Student: How does a small helical binder grip a surface that is largely greasy, yet has polar side chains set among its leucines and phenylalanines? The target is an Exportin-1 C-terminal domain-containing protein from Bilateria, and the minibinder has 65 residues.

Target: MLNVYKVMSSNIISAIALNGESVTKQPLIKSMRVVKKETLKLISDWISLSTDHQMVLENFIPPLLNAVLMDYNRCSVPAAREPEVLSAMATIVNKLEDHITSQVPKIFDAVFECTLEMINKNFEEYPEHRTNFYLLLHAVNNHCFPAFLSIPPAQFKLVLDSIIWAFK

Starting binder: SQEEEDDAIVLGYLQDALAQLRAIKAEKIRNADDPAVIQEIIDRTDPVAPFLISQINKLRAKAAQ

Backbone model:
């Protein structure tokens, strides 16, 4: 499953680099993004059904985070960043609870600034990213609260401002 | 300490955000005539307020230790 995600991501990034961001409107690229979304759903479902949390933590989480977070962070086209990455991270935090606390800073480093840039530019444009980002923050607050204490106050203020702006 | 200073800054931001959310909710409800619109405003704000309150309470508990 993870290899499919990596191949689709590599193909999309290469297409954008060769032909510009308008290529994301082409049916082939849209189909590759659908495959990425479905792959993330299957991975999230698999983790949610797992009964061996230690095995998931030790053997699956590190390669998953490396592949998915690197892709999310380095994608220069906001429209190509998958909101399901954020909800998949929320699912993982809810399942593994405090055991994943040490990895949450890596997750935040990858998704915080780039997601905030997207949703602060135009709140109406990225509603799924905004919703899924709040799901991730809620999961971290519930299960990995010490990881919030590592966030610089300036970044945390940007998150709060984004939340409040949604209601204006 | 730096940690205590950062926690105090974040606590202030949380309190300000909660106050802003409450003010926006009250203004929108006051301007709404339709019960369906009022319920939509409540549904949008209800998930956020408990999150902010939970964060405030956790920081206050940490400071009290």
């Amino acid at each position: 499953m993870l290899n499919v995600y990596k191949v689709m991501s590599s193909n999309i990034i290469s297409a954008i680099a060769l032909n510009g961001e308008s290529v994301t409107k082409q049916p082939l690229i849209k189909s590759m993004r659908v495959v990425k979304k479905e792959t993330l759903k299957l991975i999230s479902d698999w983790i949610s059904l797992s009964t061996d949390h230690q095995m998931v933590l030790e053997n699956f989480i590190p390669p998953l985070l490396n592949a998915v977070l690197m892709d999310y962070n380095r994608c220069s086209v906001p429209a190509a960043r998958e909101p399901e990455v954020l909800s998949a991270m929320a699912t993982i935090v809810n399942k593994l609870e405090d055991h994943i606390t040490s990895q949450v800073p890596k997750i935040f480093d990858a998704v915080f600034e780039c997601t905030l840039e997207m949703i602060n530019k135009n709140f109406e444009e990225y509603p799924e990213h905004r919703t899924n980002f709040y799901l991730l923050l809620h999961a971290v607050n519930n299960h990995c609260f010490p990881a919030f204490l590592s966030i610089p106050p300036a970044q945390f203020k940007l998150v709060l401002d984004s939340i409040i702006w949604a209601f204006k | 300490s730096q940690e205590e200073e950062d926690d105090a800054i974040v606590l202030g931001y949380l309190q300000d955000a909660l106050a802003q959310l409450r003010a926006i909710k009250a203004e929108k409800i006051r301007n709404a005539d339709d019960p369906a619109v009022i319920q939509e405003i409540i549904d949008r704000t209800d998930p956020v307020a408990p999150f902010l309150i939970s964060q405030i309470n956790k920081l206050r508990a940490k400071a009290a230790q």

Tutor: It must cover the hydrophobic patches while giving the polar groups suitable partners. Every structure and outcome here is predicted, with no binding measurements behind it. The binder's first helix runs along target P153, F156, L160 and I164, its second crosses H138, N141 and F145, and both reach F167. Each trial is compared with the template, the best design so far.

Student: Does the binder with V10→I and R44→I hold onto the target as well as before?

Tutor: No, it is predicted to hold on less well. Originally V10 rests against target P153 and F156, while R44 touches F167 and hydrogen-bonds to the A166 backbone. The variant has no reliable placement, so its contacts cannot explain the loss.

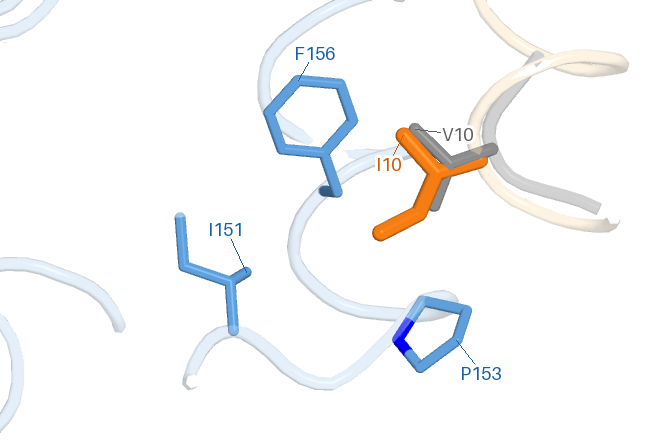
V10→I beside target P153 and F156, with the old side chain gray, the new one orange and target residues blue. The close-ups each come from a single predicted structure, whose polar contacts are dashed; some don't hold up in repeat predictions, and the text doesn't count them.

Student: Do A17→R and F51→L raise, lower or preserve binding?

Tutor: They lower predicted binding sharply. A17 lies against target L160 and I164, an awkward place for a long, charged arginine, and F51 spans L137, H138, N141 and F148. Either replacement could be responsible, and the variant's position is too uncertain to say more.

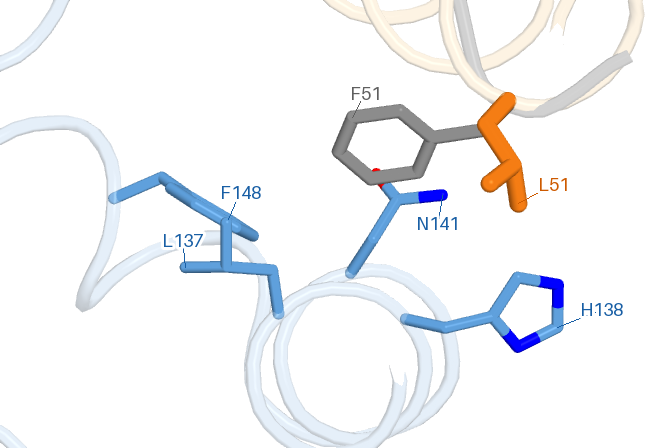
F51→L, overlaid on the earlier design's pose, near target L137, H138, N141 and F148.

Student: How does D6→T with R44→N compare with the template?

Tutor: It matches it closely in predicted affinity. Threonine keeps the contact with target P153. Asparagine gives up the A166 hydrogen bond and only grazes F167, while binder K28 gains a bond to the F167 backbone. Neither original side chain seems essential, but the template stays.

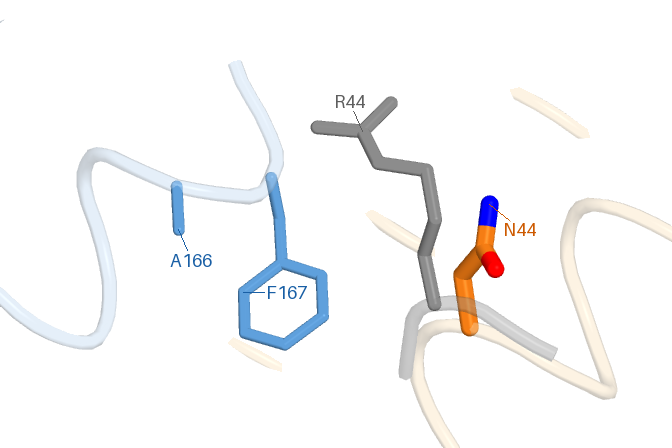
R44→N beside target A166 and F167.

Student: Would F51→L with K62→S bind more weakly or more strongly?

Tutor: Much more weakly, by prediction. K62 originally touches target L149, and again no dependable pose emerges. Suspicion falls on leucine 51, shared by two large losses, though it never appears alone.

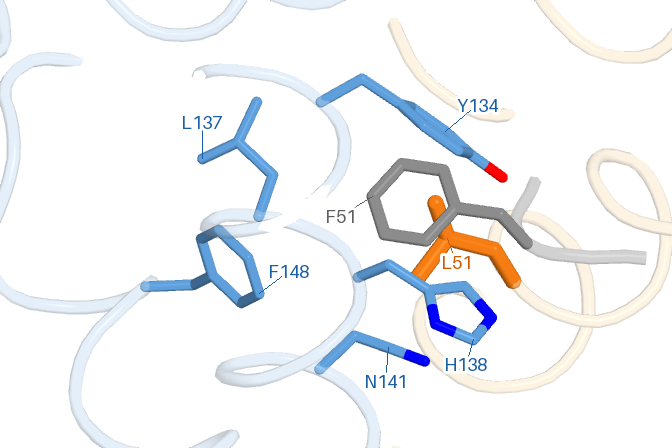
F51→L among target Y134, L137, H138, N141 and F148.

Student: What impact do P50→S and F51→M have?

Tutor: Predicted binding strength increases, and this becomes the template. Neither residue at position 50 makes a lasting target contact. Methionine keeps target H138 and N141 but leaves L137 and F148, while binder L59 shifts from F145 to L149. A flexible methionine may fit better, or removing proline may relax the helix; the trial cannot separate these.

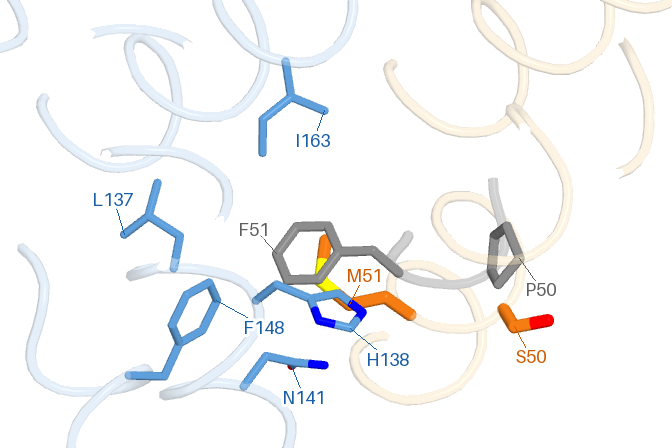
F51→M and P50→S, shown with target L137, H138, N141 and F148.

Student: With S54→D and Q55→M, does it hold on as well?

Tutor: Yes, and far better in the predictions, so both replacements carry forward. S54 has no stable contact in the outgoing template, whereas aspartate hydrogen-bonds to target N141. Methionine gives up glutamine's bond to N141 but still lies against N141, F145 and F148, and binder K58 gains another bond to N141. Plausibly the pair divides the work, with polar groups serving the asparagine and a greasy chain serving the aromatic rings.

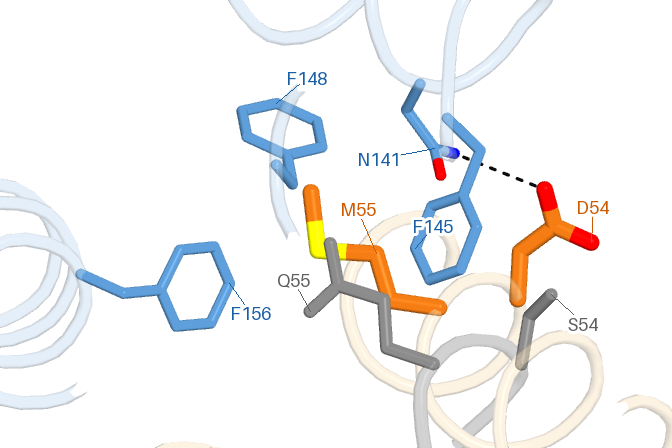
Q55→M and S54→D beside target N141, F145 and F148.

Student: Do A17→S and K58→D raise binding, lower it or preserve it?

Tutor: They lower it greatly in the model. Serine keeps alanine's contacts, though it puts a hydroxyl against greasy target residues. Aspartate 58 still touches target F145 but lacks lysine's hydrogen bonds to N141. Binder D54 loses its bond too, M51 leaves N141 and M55 leaves F145. A short acid near D54 may unsettle the whole cluster.

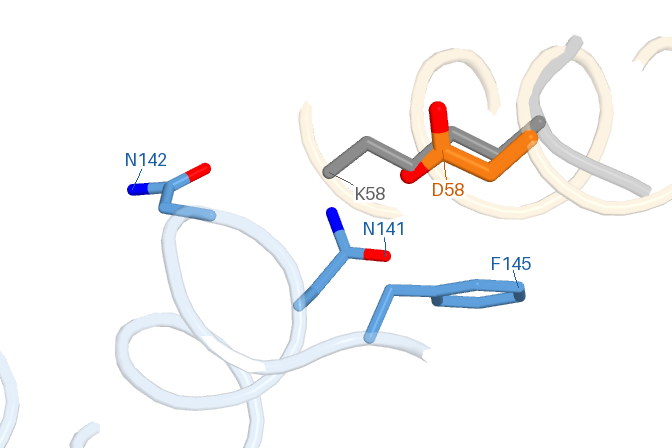
K58→D near target N141, N142 and F145.

Student: How does A17→L with P47→L compare?

Tutor: Its predicted affinity falls far short of the template's. Leucine 17 still meets target L160 and I164, and leucine 47 leans on Y134, which proline only brushes. Binder V48 trades Y134 for I163, and L14 loses F156. Extra bulk may shift the helices out of their fit.

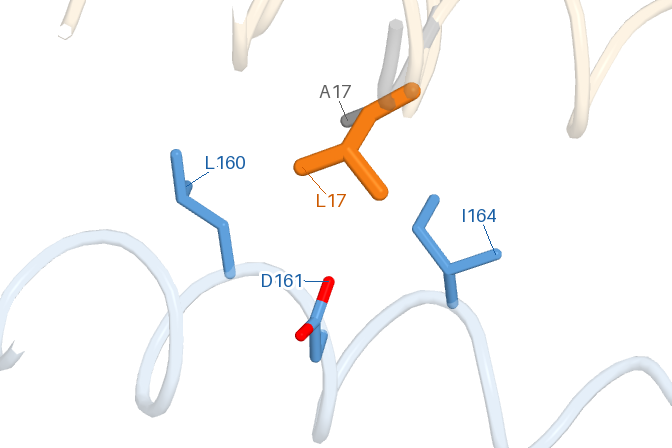
A17→L beside target L160, D161 and I164.

Student: Is D7→E with M55→F weaker or stronger?

Tutor: Much weaker, the predictions suggest. Glutamate makes fuller contact with target L149 than aspartate does. Phenylalanine keeps F145 and F148 and reaches F156, but leaves N141. Binder K58 also loses a bond to N141, and L59 loses L149. The rigid ring may suit its aromatic neighbours at the expense of the polar site.

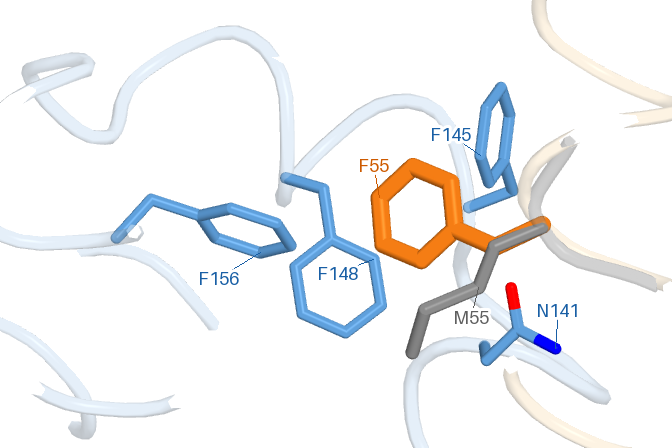
M55→F among target N141, F145, F148 and F156.

Student: What is the impact of L21→M and R44→Y?

Tutor: Computed binding strength is essentially unaffected, and the template stays. Both positions keep touching target F167, and methionine also reaches I164. This end of the interface seems to accept different side chains that can cover the ring.

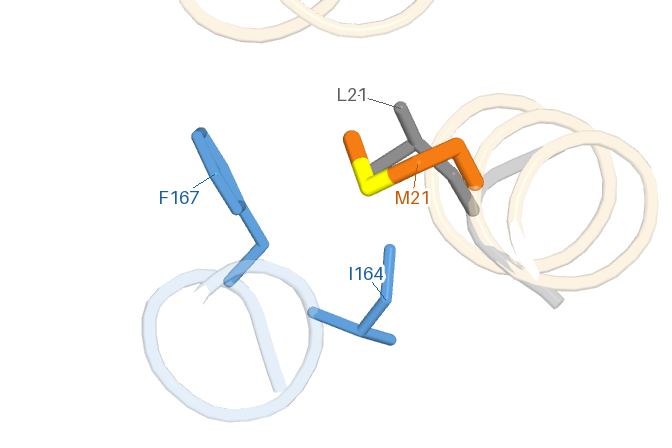
L21→M beside target I164 and F167.

Student: Does the variant with Q15→A and M51→I hold on as well?

Tutor: No, its predicted grip is weaker. Position 15 has no persistent target contact either way. In the template M51 touches target Y134, H138 and N141; isoleucine retains only H138, and binder K58 loses a bond to N141. A shorter, branched chain probably lacks the reach, which would also fit the leucine results.

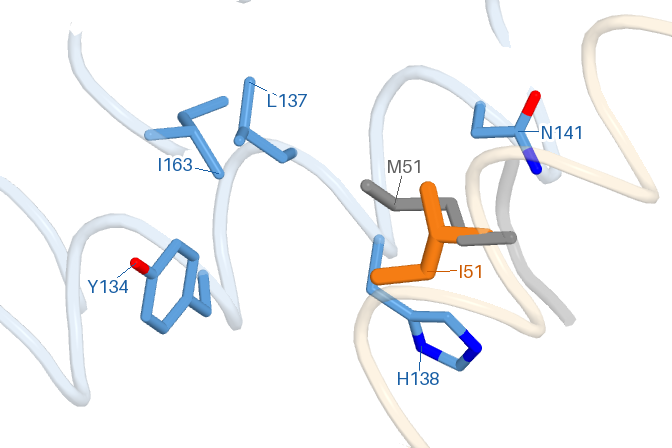
M51→I near target Y134, H138 and N141.

Student: Do R44→M and P47→L raise, lower or preserve binding?

Tutor: They lower it, as modelled. Methionine maintains the contact with target F167, leucine again meets Y134, and binder K28 gains contact with K168. These contacts do not explain the decline, although leucine 47 also features in an earlier loss.

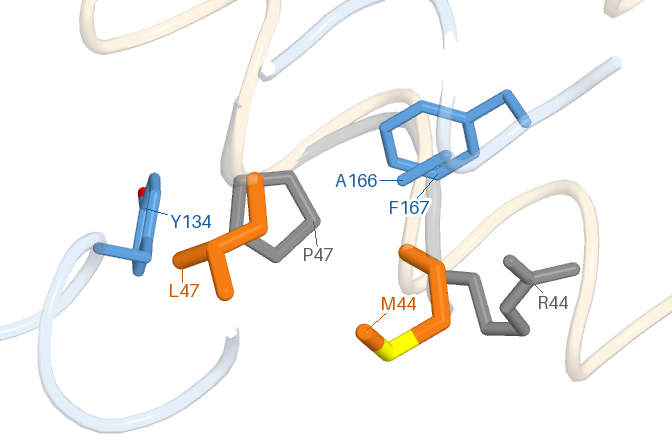
R44→M and P47→L with target Y134, A166 and F167.

Student: Where does K28→R with T45→N stand against the template?

Tutor: About level in predicted affinity, so neither is kept. Arginine preserves lysine's hydrogen bond to the target F167 backbone and adds one to the K168 backbone. Asparagine touches F167 as threonine does, while binder I24 loses K168. The gain and loss may offset each other.

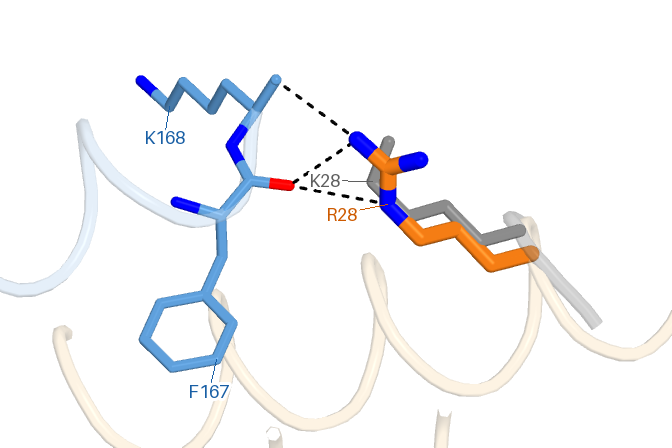
K28→R beside target F167 and K168.

Student: Would R44→N with K58→V be weaker or stronger?

Tutor: Far weaker, by prediction. Asparagine again only skims target F167. Valine keeps F145 but its side chain cannot hydrogen-bond; lysine's bonds to N141 disappear, along with binder D54's. Since R44→N is tolerated in an earlier pairing, losing lysine is the likelier cause.

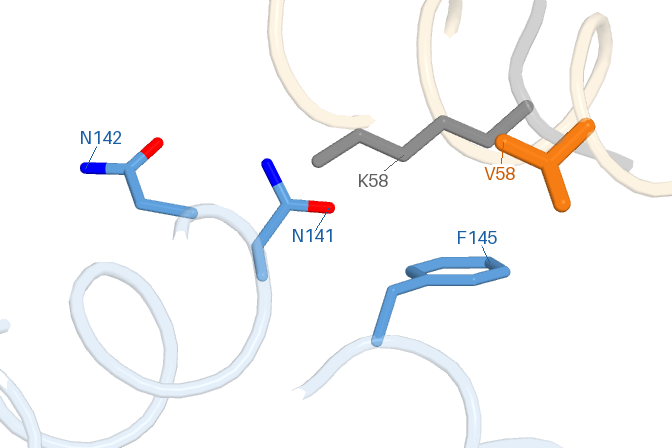
K58→V near target N141, N142 and F145.

Student: What do Y13→L and M55→L do to binding strength?

Tutor: It drops steeply in the predictions. Leucine 13 keeps target K157 but loses tyrosine's contact with P153. Leucine 55 touches the same residues as methionine, yet binder L59 loses L149. The missing ring or the branched shape could matter, and the contacts do not settle which.

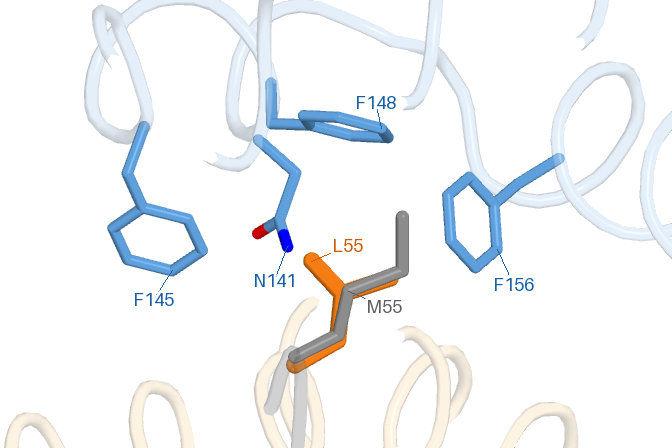
M55→L among target N141, F145, F148 and F156.

Student: And with V10→T and D54→Y, does it hold on as well as before?

Tutor: No, it is expected to hold far less well. Threonine keeps target F156 but loses P153. Tyrosine rests against N141 without aspartate's hydrogen bond, and binder K58 loses its bonds there too. M55 gains F156 while L59 loses L149. This suggests that D54 and K58 support each other, though the more polar residue 10 may also contribute.

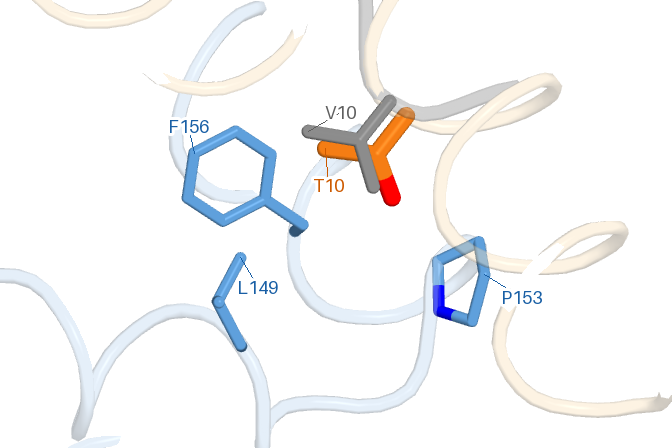
V10→T beside target L149, P153 and F156.

Student: Which design is best overall?

Tutor: The one carrying P50→S, F51→M, S54→D and Q55→M. It is predicted to bind far better than the start, with a confidently modelled interface.

Final binder: SQEEEDDAIVLGYLQDALAQLRAIKAEKIRNADDPAVIQEIIDRTDPVASMLIDMINKLRAKAAQ

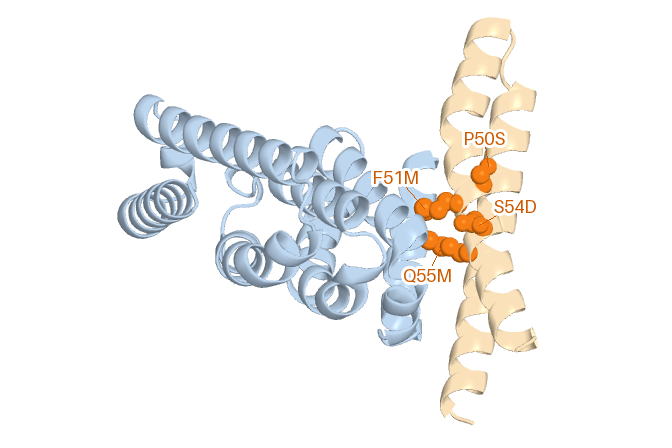
The whole final complex, with the target pale blue, the binder pale orange and side chains that differ from the start as orange spheres.

Student: So what does this target want from a binder?

Tutor: The predictions favor polar partners for target N141, supplied by binder D54 and K58. Beside them they favor flexible methionines, with M51 reaching target Y134 and H138, and M55 covering F145 and F148. On the first helix, binder V10, Y13, L14 and a small A17 cover the greasy strip from target P153 to I164. Around target F167, binder positions 21, 28, 44 and 45 allow some variety, without a clear gain.

The predictions disfavor losing the hydrogen bonds at binder positions 54 and 58, branched chains at 51, leucine or phenylalanine at 55, larger or more polar residues at 17, and leucine at 47. Because every replacement comes in a pair, these preferences for single positions remain inferences.